Side-chain replacements in a minibinder for a LysR family regulator

The target is a LysR family regulatory helix-turn-helix protein from Fructobacillus.

Target sequence: MRIQDLEYYLSLAELGSFSQVSKKFQVSQPTISLAMQRLEKELNTELIWRDPGHQKLALTHPGQILLKHAKKIVAQYQQAEDEIQKEAEQKLVLGLSEIVDFAYFPSIEEHLSDHFFTHLRKETVNAETALEQLQKGQFDALLITGSLPIEEKLTIIDIPHPPLHLSAGKPLPDFQLSFVYQKDSLENSDLALILEELQGAIASAQAKDFALISKSE

Starting binder: SDRERFLRARRLFKEVQLLIAIGRELYGVDIEFPPETERFLRRIARLVEEAARDPRYYPLFTEEIVEELEEIVDQAYDAVEEAKRAKAERES

The two are predicted to dock like this:
């Protein structure tokens, strides 16, 4: 049974005309007729009067039963589609500087649930322009290098981290690591929960040594 | 073993990439390599990607490749240290 066939059925019961339904859905009248035949075959009953003596479309008693329940089925299906679409559109956009994306995010990622990634989009950004992009709403949060100026509307969290080293033991230059988001982001409860999980993963990765990119095997 | 050389080559290649990122982000310097080194690094990038999907590529990571990557890491490290010193002199 197809949801589309129920949609045709509901419209047919409402409009009373195969021609009007076919016009509404921009399909041929045979398409609508075949859909009605498919429903009747699958339900093993007639839903629509086929009597040539009737000038108006009429539903059988089983057809009236289907009409009542088909309204609910189609509505529930549409609601499920709407909720799935909203789920896909509710993503946190996280901006990462190149160093952070390459050296830190893989370790942070290990502390995030797989479900979290259905709500995350990360993008690599230039650390010099990232703050402006955050303030314009292009990002929901940043994890970038550098010490940032105090901004009244921003939460800026300094992330402690050990120095990085090459596998040969040579030290790499040190730098400040900052996690940044707008203070009003916490007014959105869904975003606040996502930010909380991300902060927890950053803190857990901080408890692990970031010193060697290739230590994980 | 072939796997150990692949993992070491991948690690060294990642270190080259990190050094390039540090030079650019912290010091505003694009580390330059000779054209033959750039071609080598592009080849290694493709091979690492292929070997991540198919272990039959592991034998292509020879000891010579590992040694060349080690030299490139050293060159990139020296370039970053030079950029760091140059920045410190401008700010002194």
């Amino acid at each position: 049974m197809r949801i589309q066939d129920l949609e045709y059925y509901l419209s047919l019961a409402e409009l009373g005309s195969f021609s009007q339904v076919s016009k509404k859905f921009q399909v041929s009248q045979p398409t609508i007729s075949l859909a009605m035949q498919r429903l009747e075959k699958e339900l093993n009953t007639e839903l629509i009067w086929r009597d040539p003596g009737h000038q108006k479309l009429a539903l059988t008693h089983p057809g009236q039963i289907l009409l009542k329940h088909a309204k609910k089925i189609v509505a529930q299906y549409q609601q499920a589609e709407d909720e799935i679409q909203k789920e896909a559109e509710q993503k946190l956009v996280l901006g990462l500087s190149e160093i952070v994306d390459f050296a830190y995010f893989p370790s942070i990622e290990e502390h995030l649930s797989d479900h979290f990634f259905t709500h995350l989009r990360k993008e690599t950004v230039n650390a010099e322009t990232a703050l402006e992009q955050l303030q314009k709403g292009q990002f929901d949060a940043l994890l970038i290098t550098g010490s940032l100026p105090i901004e009244e509307k921003l939460t800026i969290i300094d992330i402690p981290h050990p120095p990085l080293h090459l596998s040969a033991g040579k030290p790499l230059p040190d730098f400040q690591l900052s996690f940044v988001y707008q203070k009003d982001s916490l007014e959105n409860s869904d975003l606040a929960l996502i930010l909380e999980e991300l902060q927890g993963a950053i803190a857990s990765a901080q408890a692990k040594d970031f010193a060697l990119i290739s230590k994980s095997e | 073993s072939d796997r150990e050389r692949f993992l070491r080559a991948r690690r060294l290649f990642k270190e080259v990439q990190l050094l390039i990122a540090i030079g650019r982000e912290l010091y505003g310097v694009d580390i330059e390599f000779p054209p033959e080194t750039e071609r080598f690094l592009r080849r290694i990038a493709r091979l690492v990607e292929e070997a991540a999907r198919d272990p039959r590529y592991y034998p292509l990571f020879t000891e010579e490749i590992v040694e060349e990557l080690e030299e490139i890491v050293d060159q990139a490290y020296d370039a970053v240290e030079e950029a760091k010193r140059a920045k410190a002199e401008r700010e002194s």

All structures and binding outcomes here are computational predictions, not measurements.

What happens when the starting binder, the first template, changes Q to L at position 17 and I to R at position 22? In its first helix, Q17 touches the target's F102, and I22 nestles among I99, L172 and P173. Predicted affinity falls sharply, and no reliable bound structure emerges. Pushing charged arginine into a hydrophobic patch is a plausible cause, though the replacements are not tested separately.

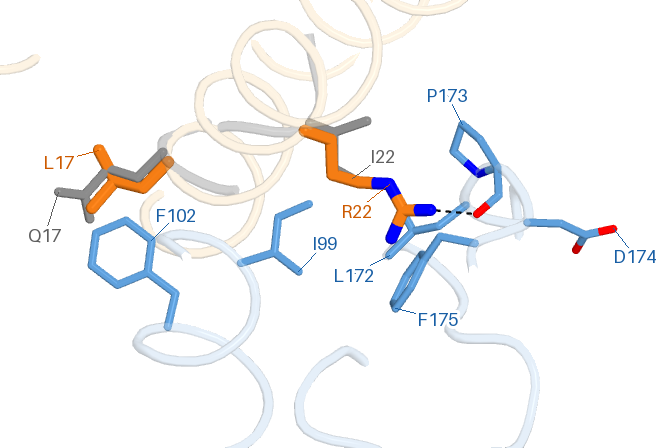
I to R at position 22 and Q to L at 17 near target I99, F102 and L172, with old side chains gray, new ones orange and target residues blue. Here and below, any dashes link polar atoms that lie close in one sampled model; the text counts only contacts that most of the models share.

How does the binder fare with L to M at position 18 and L to F at position 26? L18 lies against target F102, and L26 against I99 and F175. The variant is predicted to bind more weakly. M18 trades F102 for L172, while F26 adds T145. The binder's E25 loses its hydrogen bonds to the backbone of target E98 and I99, perhaps because the ring crowds it.

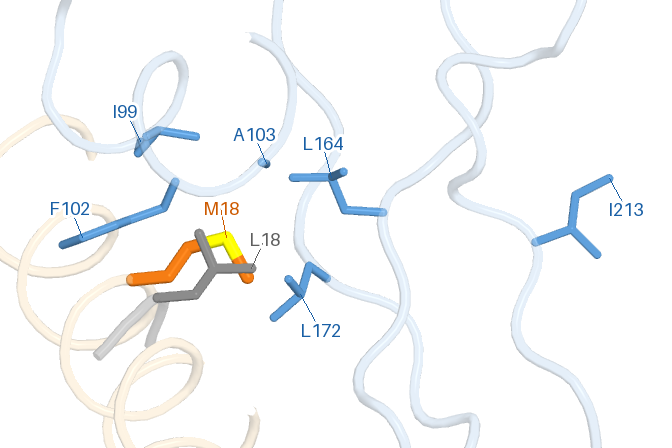
L to M at position 18, with target F102 and L172.

What about Q to E at position 17 with E to Q at position 25? Q17 touches target F102, while E25 hydrogen-bonds to S97, T145 and the backbone of E98 and I99. Predicted affinity falls. E17 still meets F102, but Q25 only rests against E98 and I99. The site probably prefers a carboxylate, which accepts hydrogen bonds at both oxygens.

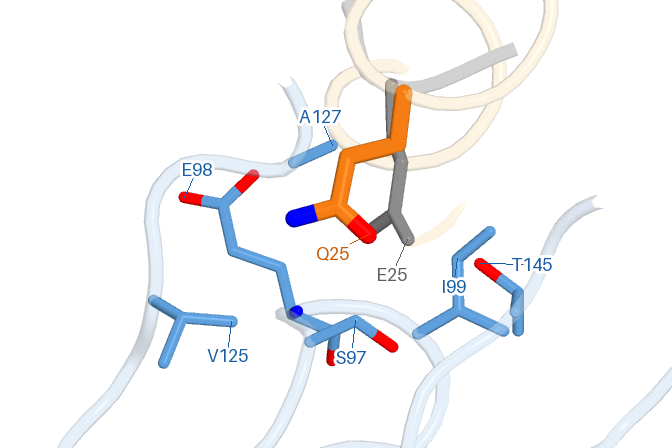
E to Q at position 25, with target S97, E98, I99 and T145.

Suppose the replacements are L to M at position 7, E to S at 15, Q to D at 17 and Y to H at 27? L7 has no lasting target contact, E15 hydrogen-bonds to target S167, Q17 touches F102, and Y27 leans on P173. This is a poorer predicted binder. It shifts on the target, with D17 still on F102, S15 only grazing L166 and S167, and H27 off P173. Shorter side chains may leave both spots underfilled.

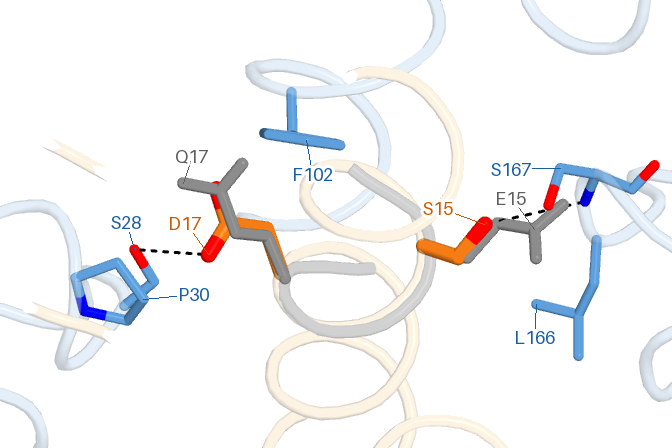
E to S at position 15 and Q to D at 17 near target F102, L166 and S167, with the old binder overlaid on the new pose.

What follows from R to Q at position 11 and L to Q at position 19? R11 rests against target S167, and L19 against L166. The variant is predicted to bind more tightly and becomes the template. Q11 hydrogen-bonds to the backbone of target D209, Q19 reaches both L166 and L172, and the binder's R8 gains a hydrogen bond to S167. These gains may outweigh a lost bond between binder Y77 and target P171.

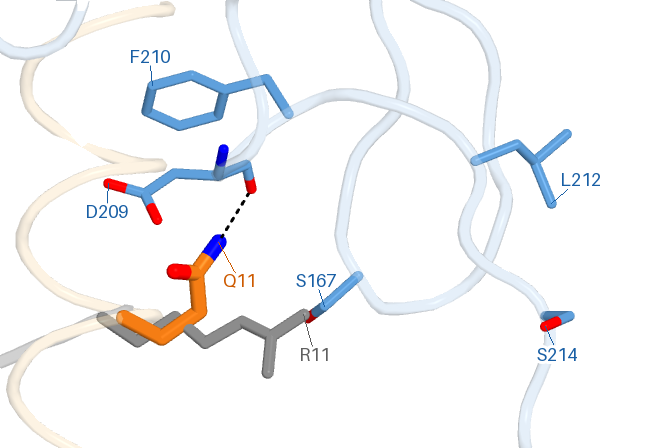
R to Q at position 11, with target S167 and D209.

How do R to Y at position 24 and E to T at position 25 affect this template? R24 forms a salt bridge with target E98, beside E25's hydrogen-bond network. Predicted affinity drops steeply, and the model cannot place the binder with confidence. Tyrosine lacks the charge for the bridge, and threonine is probably too short for the network.

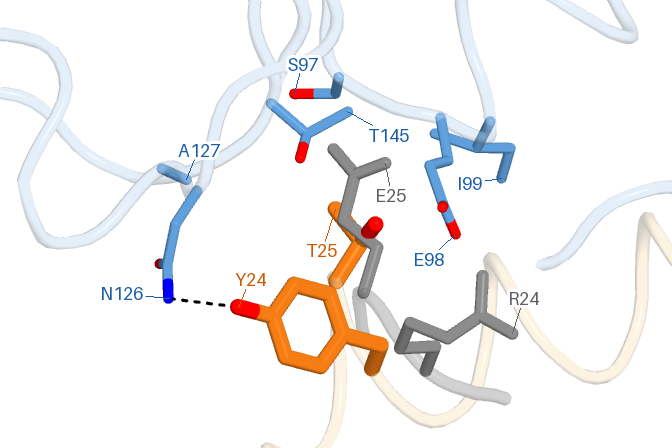
R to Y at position 24 and E to T at 25, with target S97, E98, I99 and T145.

And Y to R at position 27 with D to S at position 74? Y27 leans on target P173, and D74, in the binder's fourth helix, pairs with K170. The result is a poorer predicted binder. R27 still reaches P173, but binder V80 loses it, and S74 only brushes K170. Losing the salt bridge is a likely contributor.

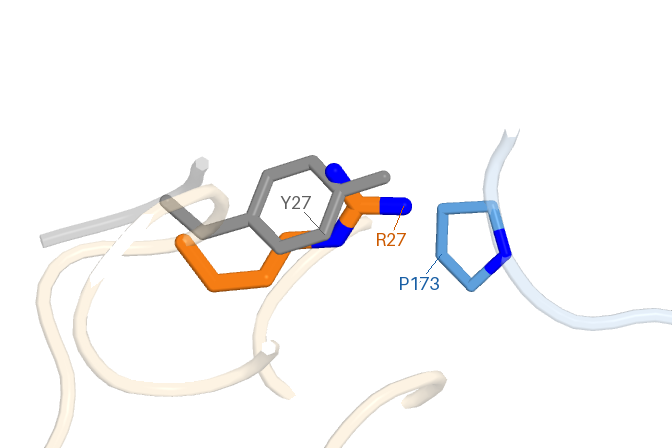
Y to R at position 27, with target P173.

What comes of E to A at position 15, R to S at 24, L to Q at 26 and D to E at 74? E15 hydrogen-bonds to target S167, R24 and D74 pair with E98 and K170, and L26 contacts I99 and F175. The variant is predicted to bind far more weakly, with no dependable docking position. Removing two polar anchors while making a hydrophobic contact polar is probably too much at once.

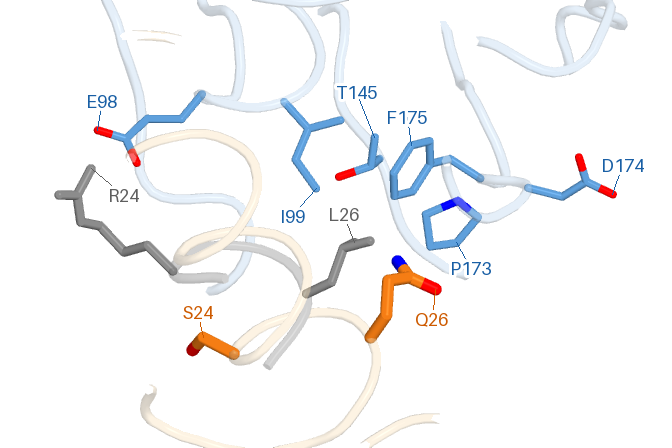
L to Q at position 26 and R to S at 24, with target E98, I99 and F175.

What if the binder takes R to L at position 8, Q to Y at 11, Q to T at 19 and I to E at 22? R8 and Q11 hydrogen-bond to target S167 and D209, Q19 touches L166 and L172, and I22 sits among I99, L172 and P173. Predicted affinity falls a long way, leaving no credible complex. As with arginine earlier, a charge at 22 is suspect, although the other replacements could share the blame.

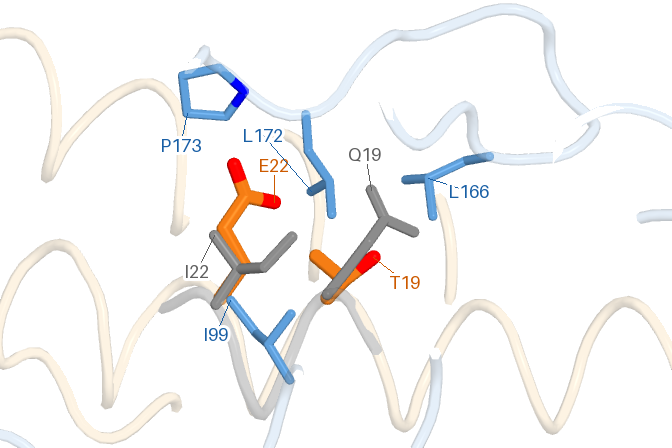
I to E at position 22 and Q to T at 19, with target I99, L166, L172 and P173.

Where do K to R at position 14 and E to M at position 81 lead? K14 touches target F102 and F210 and pairs with D209, while E81 makes no consistent contact. Predicted affinity rises, and both replacements join the template. R14 keeps only F102, M81 settles against P173, and binder Y77 regains its hydrogen bond to the P171 backbone. Added hydrophobic cover on this target loop may more than repay the lost salt bridge.

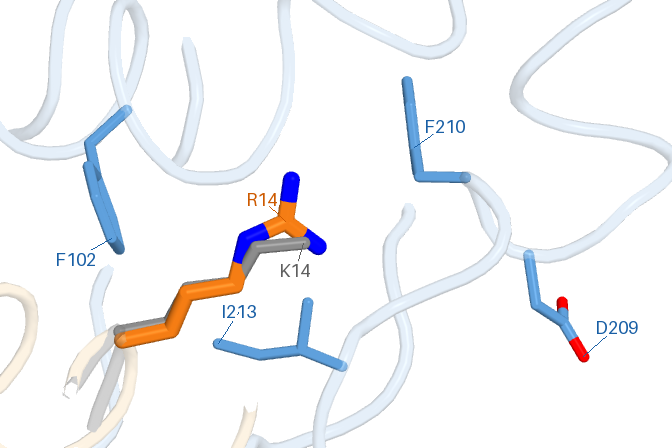
K to R at position 14, with target F102, D209 and F210.

What is the effect of Y to F at position 27 and A to D at position 52? Y27 rests on target P173, and A52, in the second helix, has no regular target partner. Predicted affinity is about the same, so the template stays. F27 keeps P173, binder K84 also meets it, and D52 finds no partner. The tyrosine hydroxyl appears dispensable.

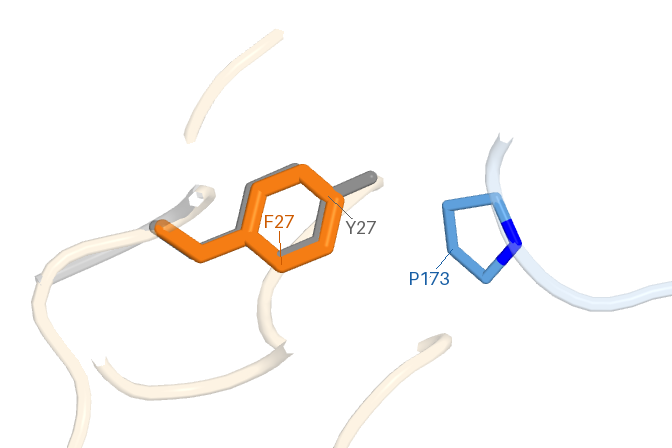
Y to F at position 27, with target P173.

What about E to N at position 25 and L to D at position 26? E25 bonds to target S97, T145 and the E98 and I99 backbone, while L26 lies against I99 and F175. This is a much poorer predicted binder. It shifts, with N25 making a backbone hydrogen bond to target S147 and D26 bonding to the Q176 backbone. Binder Q17 leaves F102, and A21 leaves E98. The new bonds apparently cannot replace the original anchoring.

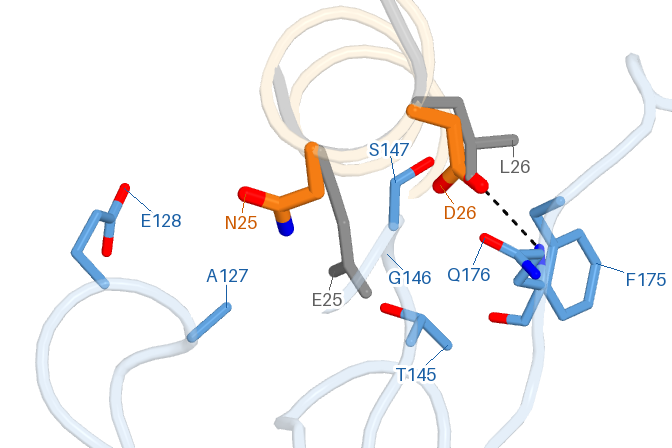
E to N at position 25 and L to D at 26 near target S147, F175 and Q176, with the old binder overlaid on the new pose.

How does a variant do with A to I at position 21, F to V at 61, E to P at 64 and Y to H at 77? A21 touches target E98 and I99, and Y77 contacts L166, K170 and L172 while bonding to the P171 backbone. F61 and E64 have no stable target contacts. It is a better predicted binder, and all four replacements carry forward. I21 extends to F102, and H77 keeps the P171 bond but leaves L172, which binder M81 now covers. Fuller hydrophobic packing may explain the gain, though no replacement is isolated.

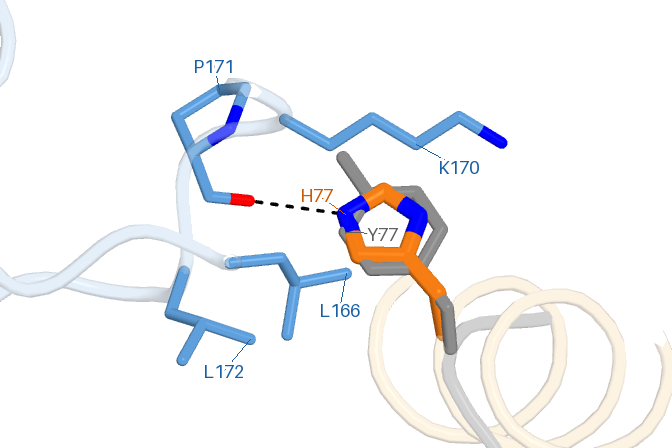
Y to H at position 77, with target L166, K170, P171 and L172.

What results from L to E at position 26 and D to K at position 74? L26 contacts target I99 and F175, and D74 pairs with K170. Predicted affinity falls. E26 gives up F175 and hydrogen-bonds to T145, while binder E25 loses its bonds to T145 and S97. K74 scarcely meets K170. The adjacent glutamates may compete, and the two lysines probably repel.

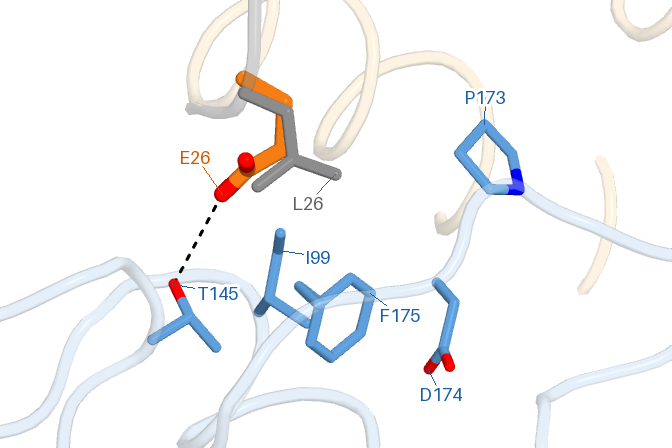
L to E at position 26, with target I99, T145 and F175.

And I to P at position 21 with K to E at position 84? I21 spans target E98, I99 and F102, and K84 touches P173. The variant is predicted to bind more weakly. E84 keeps P173, but P21 misses F102, and binder M81 loses L172. Proline offers less reach and may also distort the helix.

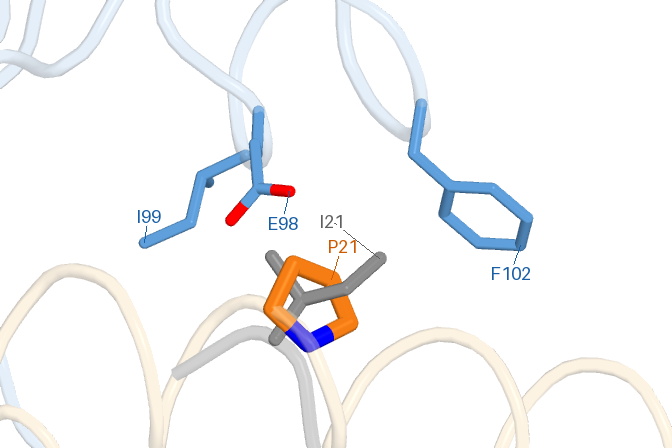
I to P at position 21, with target E98, I99 and F102.

What happens with R to M at position 14, E to G at 25, Y to L at 27 and H to F at 77? R14 and H77 now hydrogen-bond to the target backbone at F102 and P171, E25 holds its network, and Y27 leans on P173. Predicted affinity declines. M14 and L27 hardly reach their partners, G25 loses its hold, and F77 adds L172 but cannot bond to P171. The missing hydrogen bonds probably outweigh that extra packing.

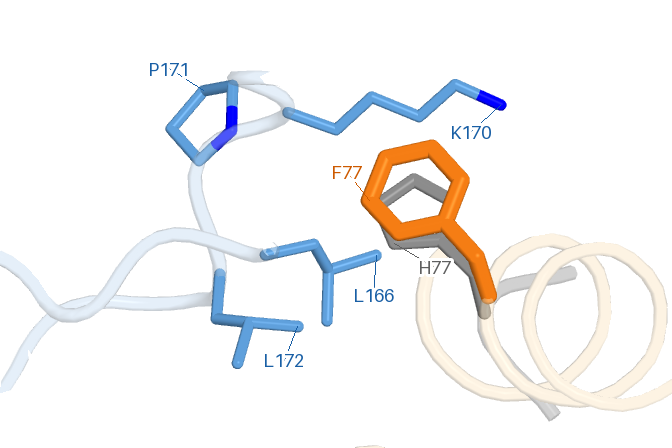
H to F at position 77, with target L166, K170, P171 and L172.

The best design overall is the template carrying Q11, R14, Q19, I21, V61, P64, H77 and M81. It has a confidently modelled interface and is predicted to bind far more tightly than the starting binder.

Final binder: SDRERFLRARQLFREVQLQIIIGRELYGVDIEFPPETERFLRRIARLVEEAARDPRYYPLVTEPIVEELEEIVDQAHDAVMEAKRAKAERES

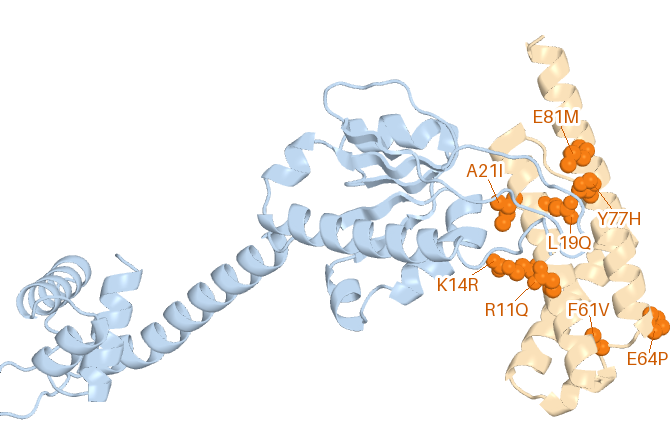
The final complex, with the target pale blue, the binder pale orange and side chains that differ from the start as orange spheres.

So what does this target want? Judging from replacements made in groups, the predictions favor aliphatic side chains at binder positions 18, 21, 22 and 26, covering target I99, F102, L172, P173 and F175. They favor glutamate at 25 for the site around S97 and T145, glutamate at 15 for S167, and complementary charges at 24 and 74, facing E98 and K170. Tyrosine or phenylalanine at 27 and methionine at 81 suit P173, while R14 and H77 bond to the target backbone and Q19 spans L166 and L172. The predictions disfavor charge at 22, polar or aromatic side chains at 26, proline at 21, loss of either salt bridge and every tested replacement of E25.